# A nanobody against a bacterial biotin/lipoyl-binding carrier protein

Target, a biotin/lipoyl-binding carrier protein: MSKTLHTELAASVFKIHVSPGDRLDAGDTVATLESMKMEIPIVAEVACRIDEILVEEGDIVDEGDAVARWSGC

Starting nanobody, numbered sequentially along the chain: QVQLVESGGGSVQAGGSLRLSCAASGSIFSSSNVGWYRQAPGKQRELVAAITRSGIIFYADFVKGRFTISRDNAKNTVYLQMNSLKPEDTAVYYCKANEAARYDDGRPQRYWGQGTQVTVSS

Folding the sequences together gives this model.
Amino acid sequence: MSKTLHTELAASVFKIHVSPGDRLDAGDTVATLESMKMEIPIVAEVACRIDEILVEEGDIVDEGDAVARWSGC
Amino acid sequence: QVQLVESGGGSVQAGGSLRLSCAASGSIFSSSNVGWYRQAPGKQRELVAAITRSGIIFYADFVKGRFTISRDNAKNTVYLQMNSLKPEDTAVYYCKANEAARYDDGRPQRYWGQGTQVTVSS
Repeated sequence: MSKTLHTELAASVFKIHVSPGDRLDAGDTVATLESMKMEIPIVAEVACRIDEILVEEGDIVDEGDAVARWSGC
Repeated sequence: QVQLVESGGGSVQAGGSLRLSCAASGSIFSSSNVGWYRQAPGKQRELVAAITRSGIIFYADFVKGRFTISRDNAKNTVYLQMNSLKPEDTAVYYCKANEAARYDDGRPQRYWGQGTQVTVSS
């Protein structure tokens, strides 16, 4: 069942660390956001496989915007 | 097809003001995050200011209170008021709107304008 990973804050997308098909463990970084000059990682909360990347570097995101879709565990 | 059109660019002397407009051909701005970016010759495109769909605003450090971003959803337009302009602000200014996916079946959409030239002479 595919799930959506959302951002919890307004930010710009600084770097994307994963590609579709990648397998991650809990704590692995999916993307790094930049807010107020701080780099803020978005991490996998459980072991998963990335199905889609929904943002690009340089995008502006707001709280609740989707970053990636993932599946597995 | 949605298009973004920038306007309001031009030439001004240092210390002058310009107001840029980014108008959309549809009602995308009420659900979109909008950013103004600039690119000077030989430099990378850089974020100037942004306003998110919920109204949260960011400014780049070099703005230092000189620029103000605002949104008028009734007119599908985002503005960048630029005051106290410096020669270093000379660049092509682009607006970008992105409608992020927020639902399990949503797809992100991205729109760029063609750019508007801003030239600030000393």

All structures and binding outcomes here are computed predictions, unsupported by experimental affinity measurements.

## CDR2 and CDR3 along the target's acidic residues

The first variant made the substitution T52H in CDR2, where the threonine had packed against target D62 and hydrogen-bonded to it. It was predicted to bind worse than the starting design, which remained the baseline. H52 spread over target A10, A11, I60 and D62 and bonded to the backbone of V61, but lost the bond to D62. Binder F58 also lost touch with A10 and A11, suggesting that the larger ring crowded its neighbour.

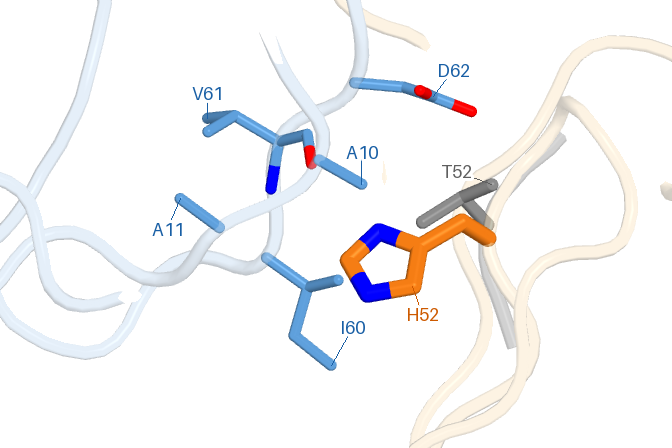
T52H near target A10, A11, I60, V61 and D62, with the old side chain gray, the new one orange and target residues blue. Throughout, dashed lines are the polar contacts of just the one model drawn; some don't hold up in repeat predictions, and the text doesn't count them.

T52E altered the same contact and was paired with K96R, at a CDR3 lysine that formed a salt bridge with target D59. The pair was predicted to diminish binding. R96 kept the bridge and added a bond to the target's G58 backbone. E52, however, placed its carboxylate beside that of target D62, making repulsion the likelier cause.

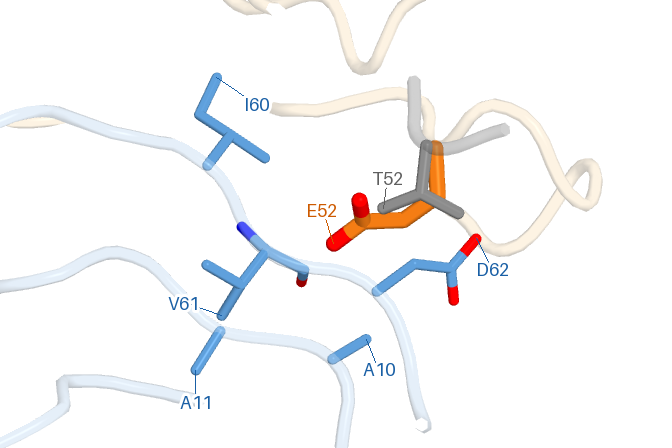
T52E with target A10, A11, I60, V61 and D62.

Next came S54Q, N98K and R102H together. S54 had hydrogen-bonded to target D62 and N98 to the I60 backbone, while R102 lay against target D65 and bonded through its own backbone to H6. The result was a predicted loss. H102 preserved the arginine's contacts, but Q54 gave up the side-chain bond to D62, and K98 left I60 to rest on target V55 and D59. Either lost bond might have contributed.

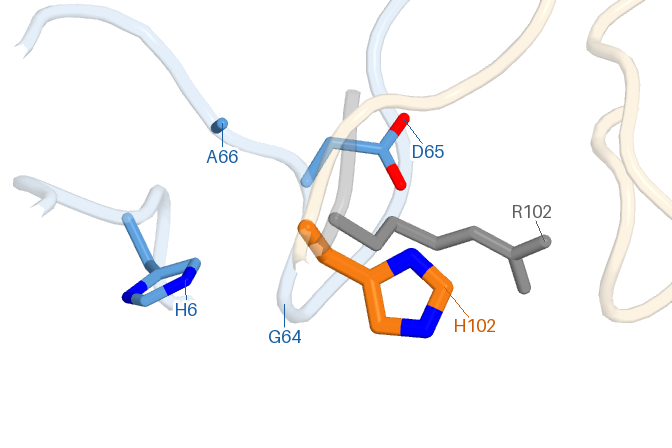
R102H with target H6, G64, D65 and A66.

S54N and R102E revisited two of those sites, joined by D104A at an aspartate bonded to target T4 and, through its backbone, to R69. This combination was predicted to be neutral and was not retained. N54 kept the bonds to target D62 and added packing, whereas E102 only grazed target G64 and A104 made no lasting contact. The lost CDR3 contacts may have been worth little, or N54 may have compensated.

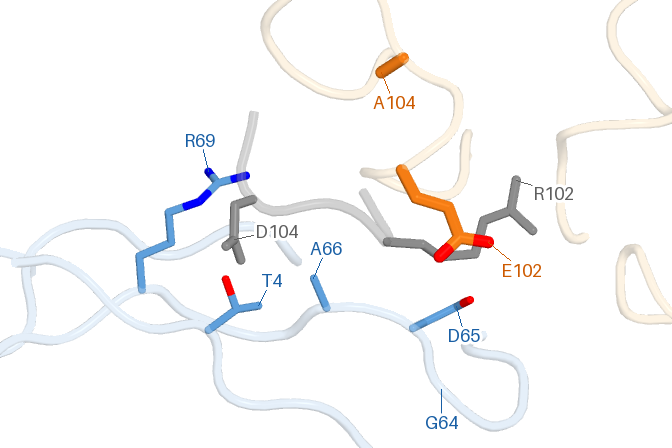
R102E and D104A with target T4, G64, D65, A66 and R69.

## The nonpolar patch and the surrounding polar contacts

The following variant combined I57L, F58I and G106Q. Binder I57 had no persistent contact, F58 covered target A10, A11 and I60, and the G106 backbone bonded to target R69. It ranked higher, and all three substitutions entered the baseline. L57 still made no regular contact, Q106 kept the backbone bond, and I58 touched only A11. A smaller side chain may have fitted this patch more easily, but the contacts offered no clear explanation, and no single substitution could be credited.

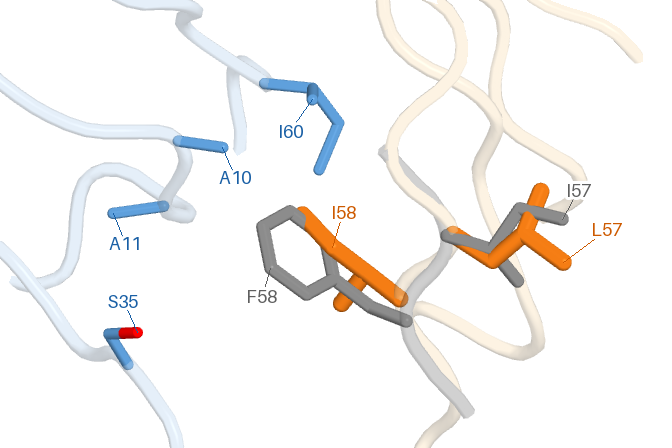
F58I and I57L with target A10, A11, S35 and I60.

S54Y, A100K and R110Y were then introduced. S54 had bonded to target D62 and A100 had rested on D65; R110 formed salt bridges with target E56 and D59 and bonded to the L54 backbone. Together they were predicted to be deleterious. Y54 packed on target D62 and E63 without the hydrogen bonds, K100 merely brushed the surface, and Y110 disengaged. Removing a well-paired positive charge from this acidic face was a plausible part of the cost.

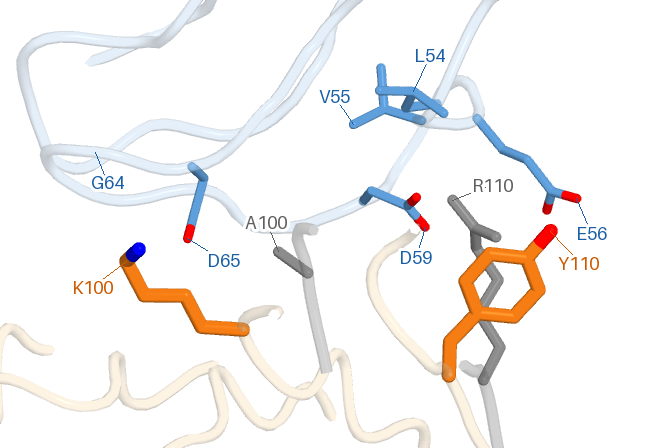
R110Y and A100K with target L54, V55, E56, D59, G64 and D65.

I58L changed the residue lying on target A11, while K96N replaced the lysine paired with target D59. Predicted binding was essentially unchanged, and the baseline stood. L58 reached target I60 as well as A11. N96 lost contact, but binder N98 switched its hydrogen bond from I60 to D59. The lysine's salt bridge thus seemed dispensable, at least with these compensations.

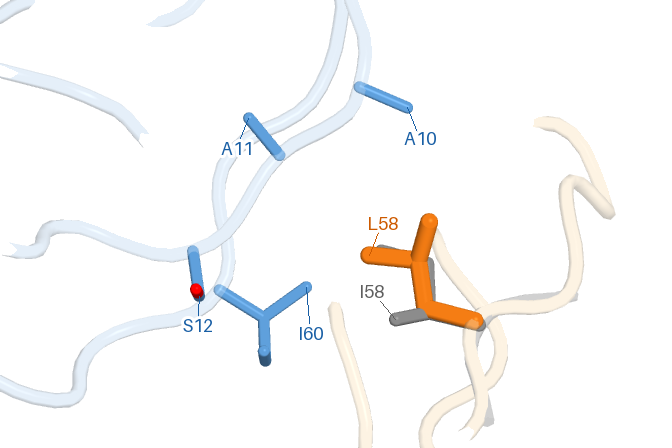
I58L with target A10, A11, S12 and I60.

## CDR1, CDR2 and the target's 60–66 segment

T52R and S54N replaced residues hydrogen-bonded to target D62, and D104L one whose backbone bonded to target R69. A large predicted loss followed. No reliable binding pose emerged, so the new contacts could not be read. Since N54 had appeared in a neutral variant, as had alanine at 104, suspicion fell mainly on R52. Its charge complemented D62, but its bulk may not have fitted.

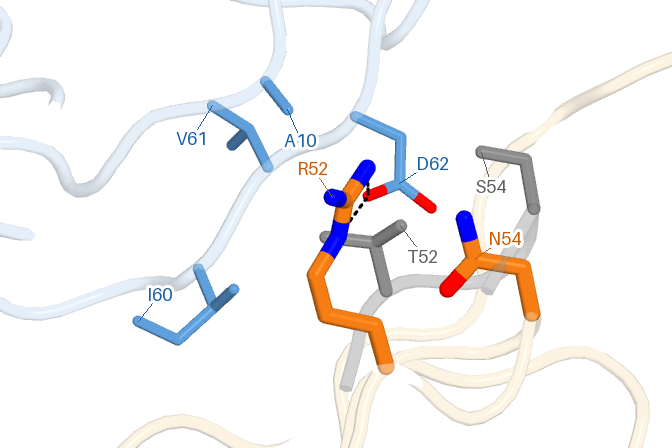
T52R and S54N with target A10, I60, V61 and D62.

Another variant paired N33Y with A101K. In CDR1, N33 had packed on target I60 and V61 and hydrogen-bonded to the I60 backbone and to D65; A101 shared a backbone-to-backbone bond with target A66. This variant was predicted to bind far worse, and the complex could not be modelled with confidence. Tyrosine probably could not reproduce the compact amide's bonding in the same space, although the lysine may also have interfered.

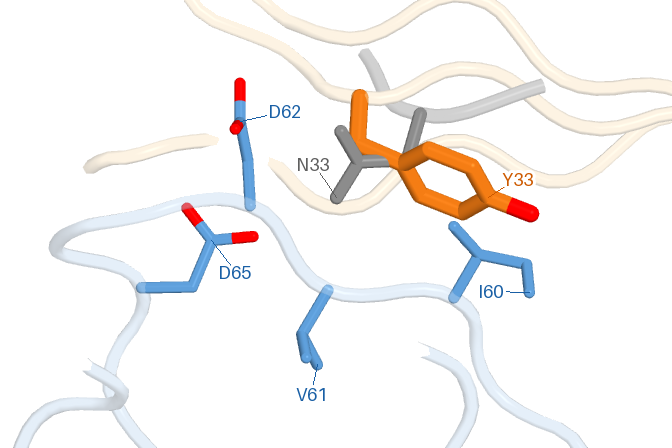
N33Y with target I60, V61, D62 and D65.

## The CDR3 backbone beside target H6 and R69

R102L and Y103W altered residues whose backbones bonded to target H6 and R69, respectively. The pair ranked lower. Both bonds disappeared, with L102 just skimming target G64 and D65 and W103 making no sustained contact. Side chains can influence backbone bonds by shaping a loop, so a shift in CDR3 was a possible cause.

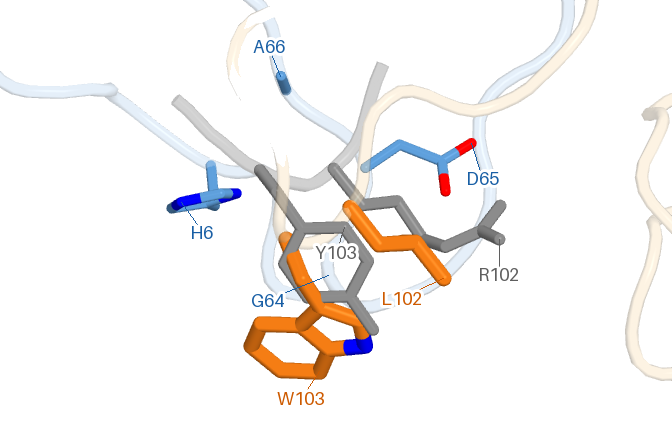
R102L and Y103W with target H6, G64, D65 and A66.

Y103K was then tested alone, at the tyrosine whose only contact was its backbone bond to target R69. Its predicted effect was neutral, so it was not adopted. K103 preserved that bond, consistent with an interaction that did not require the aromatic ring.

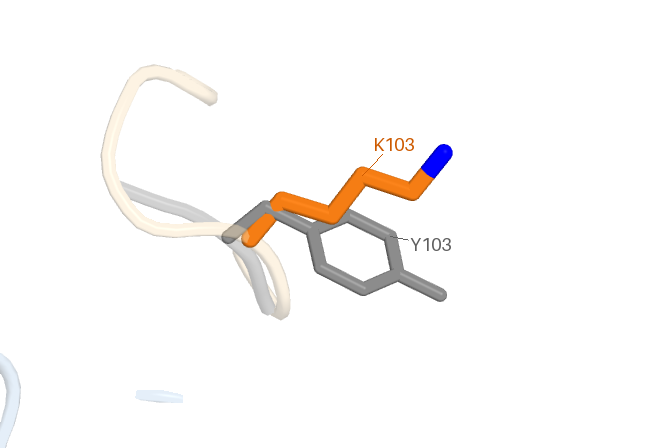
Y103K, with no target residue near enough to be drawn.

R102H accompanied Y103W in the next variant, again at the backbone links to target H6 and R69. The pair was predicted to diminish binding. This time W103 retained the R69 bond, while H102 lost the H6 bond and scarcely reached the target. Both tryptophan variants lacked the H6 bond, but so had the neutral one containing R102E. The tryptophan itself may therefore have been unfavorable, though it was never tested alone.

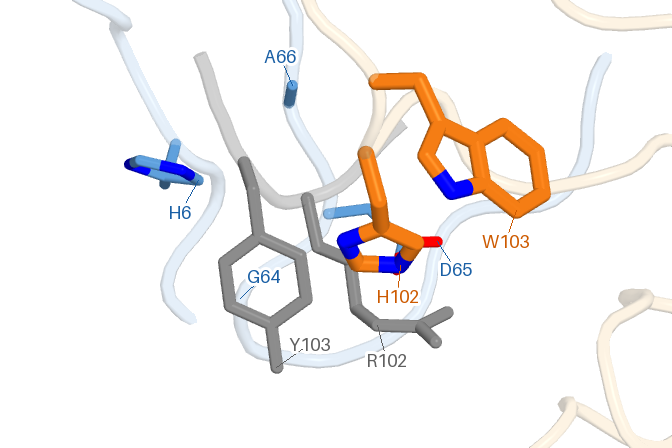
R102H and Y103W with target H6, G64, D65 and A66.

Y103Q placed an amide at the position whose backbone met target R69. It ranked level with the baseline, which stayed as it was. The bond again survived, suggesting that this site tolerated flexible polar side chains.

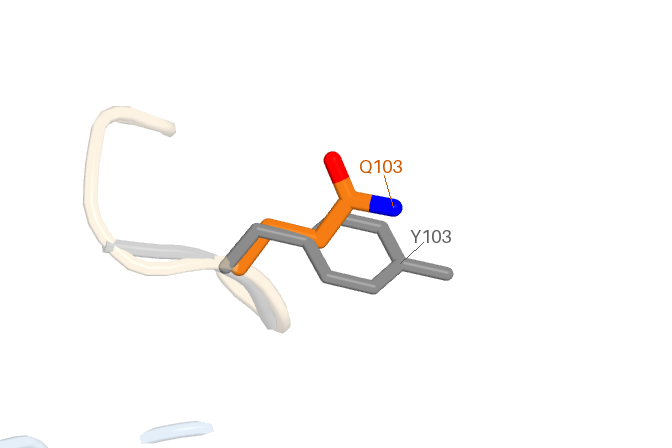
Y103Q, with no target residue close enough to show.

## CDR3 and CDR2 across the binding face

N98F replaced the asparagine bonded to the target's I60 backbone, and E99L a glutamate with no stable contact. The pair was predicted to boost binding and became part of the baseline. F98 gave up the hydrogen bond and lay against target V55 and D59, while L99 remained uninvolved. Covering the valine with a nonpolar ring may have helped, as may removing a negative charge from a loop facing an acidic surface. The two effects were not separated.

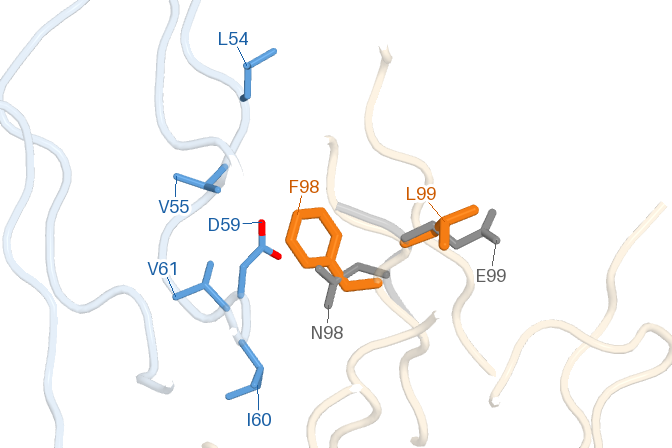
N98F and E99L with target L54, V55, D59, I60 and V61.

T52Q, K96I and R107K came next. T52 had bonded to target D62, K96 had paired with D59, and R107 had formed a salt bridge with target E52 while lying near the like-charged R69. The combination was predicted to be strongly deleterious and yielded no dependable pose. Blame could not be assigned, but the result fitted the pattern in which every larger residue at binder position 52 accompanied a predicted loss.

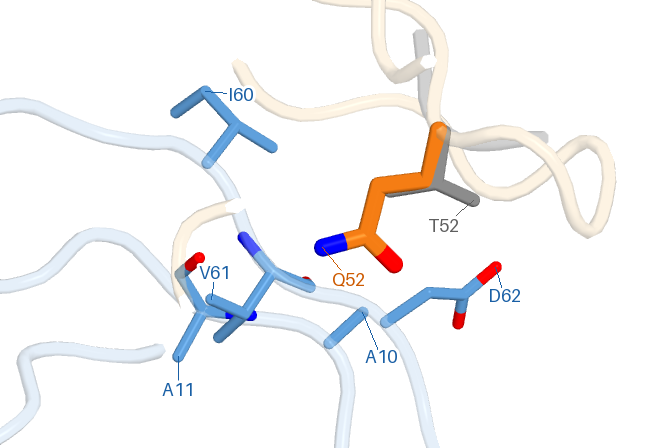
T52Q, laid onto the earlier design's pose, with target A10, A11, I60, V61 and D62.

Y103K was tried again, now in the baseline containing F98 and L99, where the tyrosine still bonded to target R69 through its backbone. This time it gave a predicted gain and was carried forward. The contacts were unchanged and did not explain the difference. Added positive charge may have suited the acidic target, but any such benefit depended on the surrounding sequence.

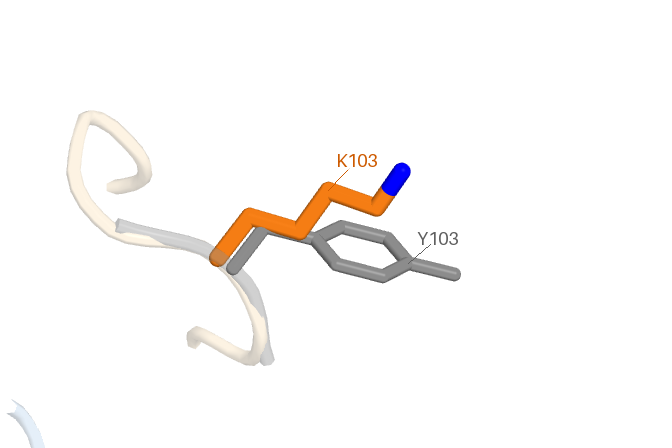
Y103K, with no target residue within drawing range.

I58F and F98K changed the residue on target A11 and the ring on target V55 and D59. The variant ranked far lower. F58 recovered its contacts with target A10 and I60, and K98 gained a salt bridge to D59 and a bond to the L54 backbone. Yet position 98 no longer covered V55, and binder N33 lost its packing on target V61. The new polar bonds, which carry a cost in displaced water, may not have repaid the lost packing; the restored F58 could also have contributed.

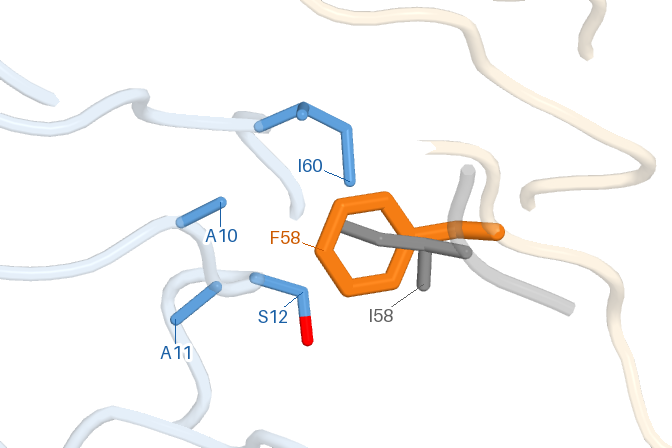
I58F with target A10, A11, S12 and I60.

A50G and R53P were tested together in CDR2. A50 had packed on target I60, while R53 lay against D62, bonded to the E63 backbone and formed a salt bridge with D65. The prediction was neither a gain nor a loss, leaving the baseline in place. G50 hardly reached I60, and P53 kept only the packing on D62. The arginine's polar contacts may have added little, or proline's rigidity may have offset their removal.

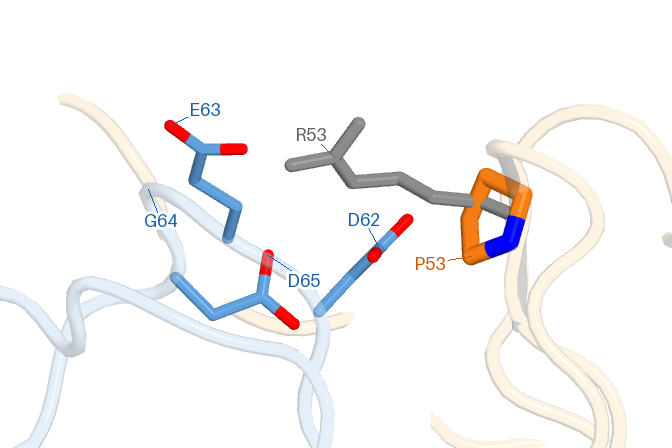
R53P with target D62, E63, G64 and D65.

## What the target favors

The best design carried I57L, F58I, N98F, E99L, Y103K and G106Q. It was predicted to bind far better than the starting nanobody, with a confidently modelled interface.

Its sequence: QVQLVESGGGSVQAGGSLRLSCAASGSIFSSSNVGWYRQAPGKQRELVAAITRSGILIYADFVKGRFTISRDNAKNTVYLQMNSLKPEDTAVYYCKAFLAARKDDQRPQRYWGQGTQVTVSS

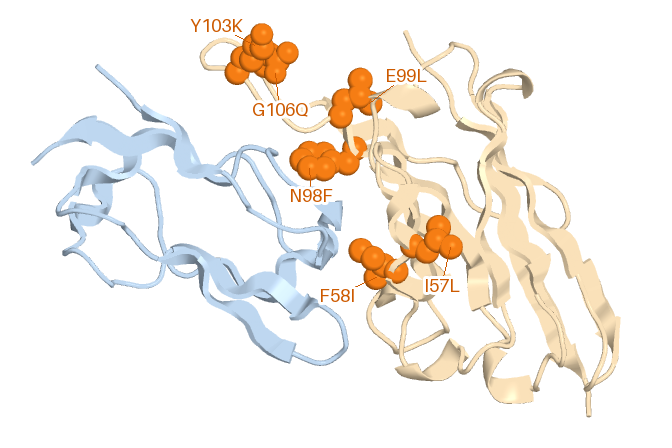
The whole final complex, with the target pale blue, the binder pale orange and side chains that differ from the start shown as orange spheres.

The predictions favored compact polar side chains along target residues 60–65: N33 against I60, V61 and D65, and T52 with serine, or perhaps asparagine, at 54 against D62. Nonpolar residues supported this core, with binder L47 and A50 on target I60, I56 on A10, isoleucine or leucine at 58 on A11, and F98 on V55 and D59. The evidence for positions 58 and 98 came only from combined substitutions.

Around the core, the favored design kept R110 against target E56 and D59, and a CDR3 backbone bonded to target H6, A66 and R69. Lysine at 103 was preferred once F98 and L99 were present, whereas the salt bridges of K96 and R53 appeared replaceable.

The clearest thing to avoid was extra bulk at binder position 52, and probably negative charge there too. Tyrosine at 33 or 110, lysine at 98 and tryptophan at 103 also appeared only in lower-ranked variants, though never alone. Overall, the predictions favored a close fit and well-placed charge over simply adding contacts.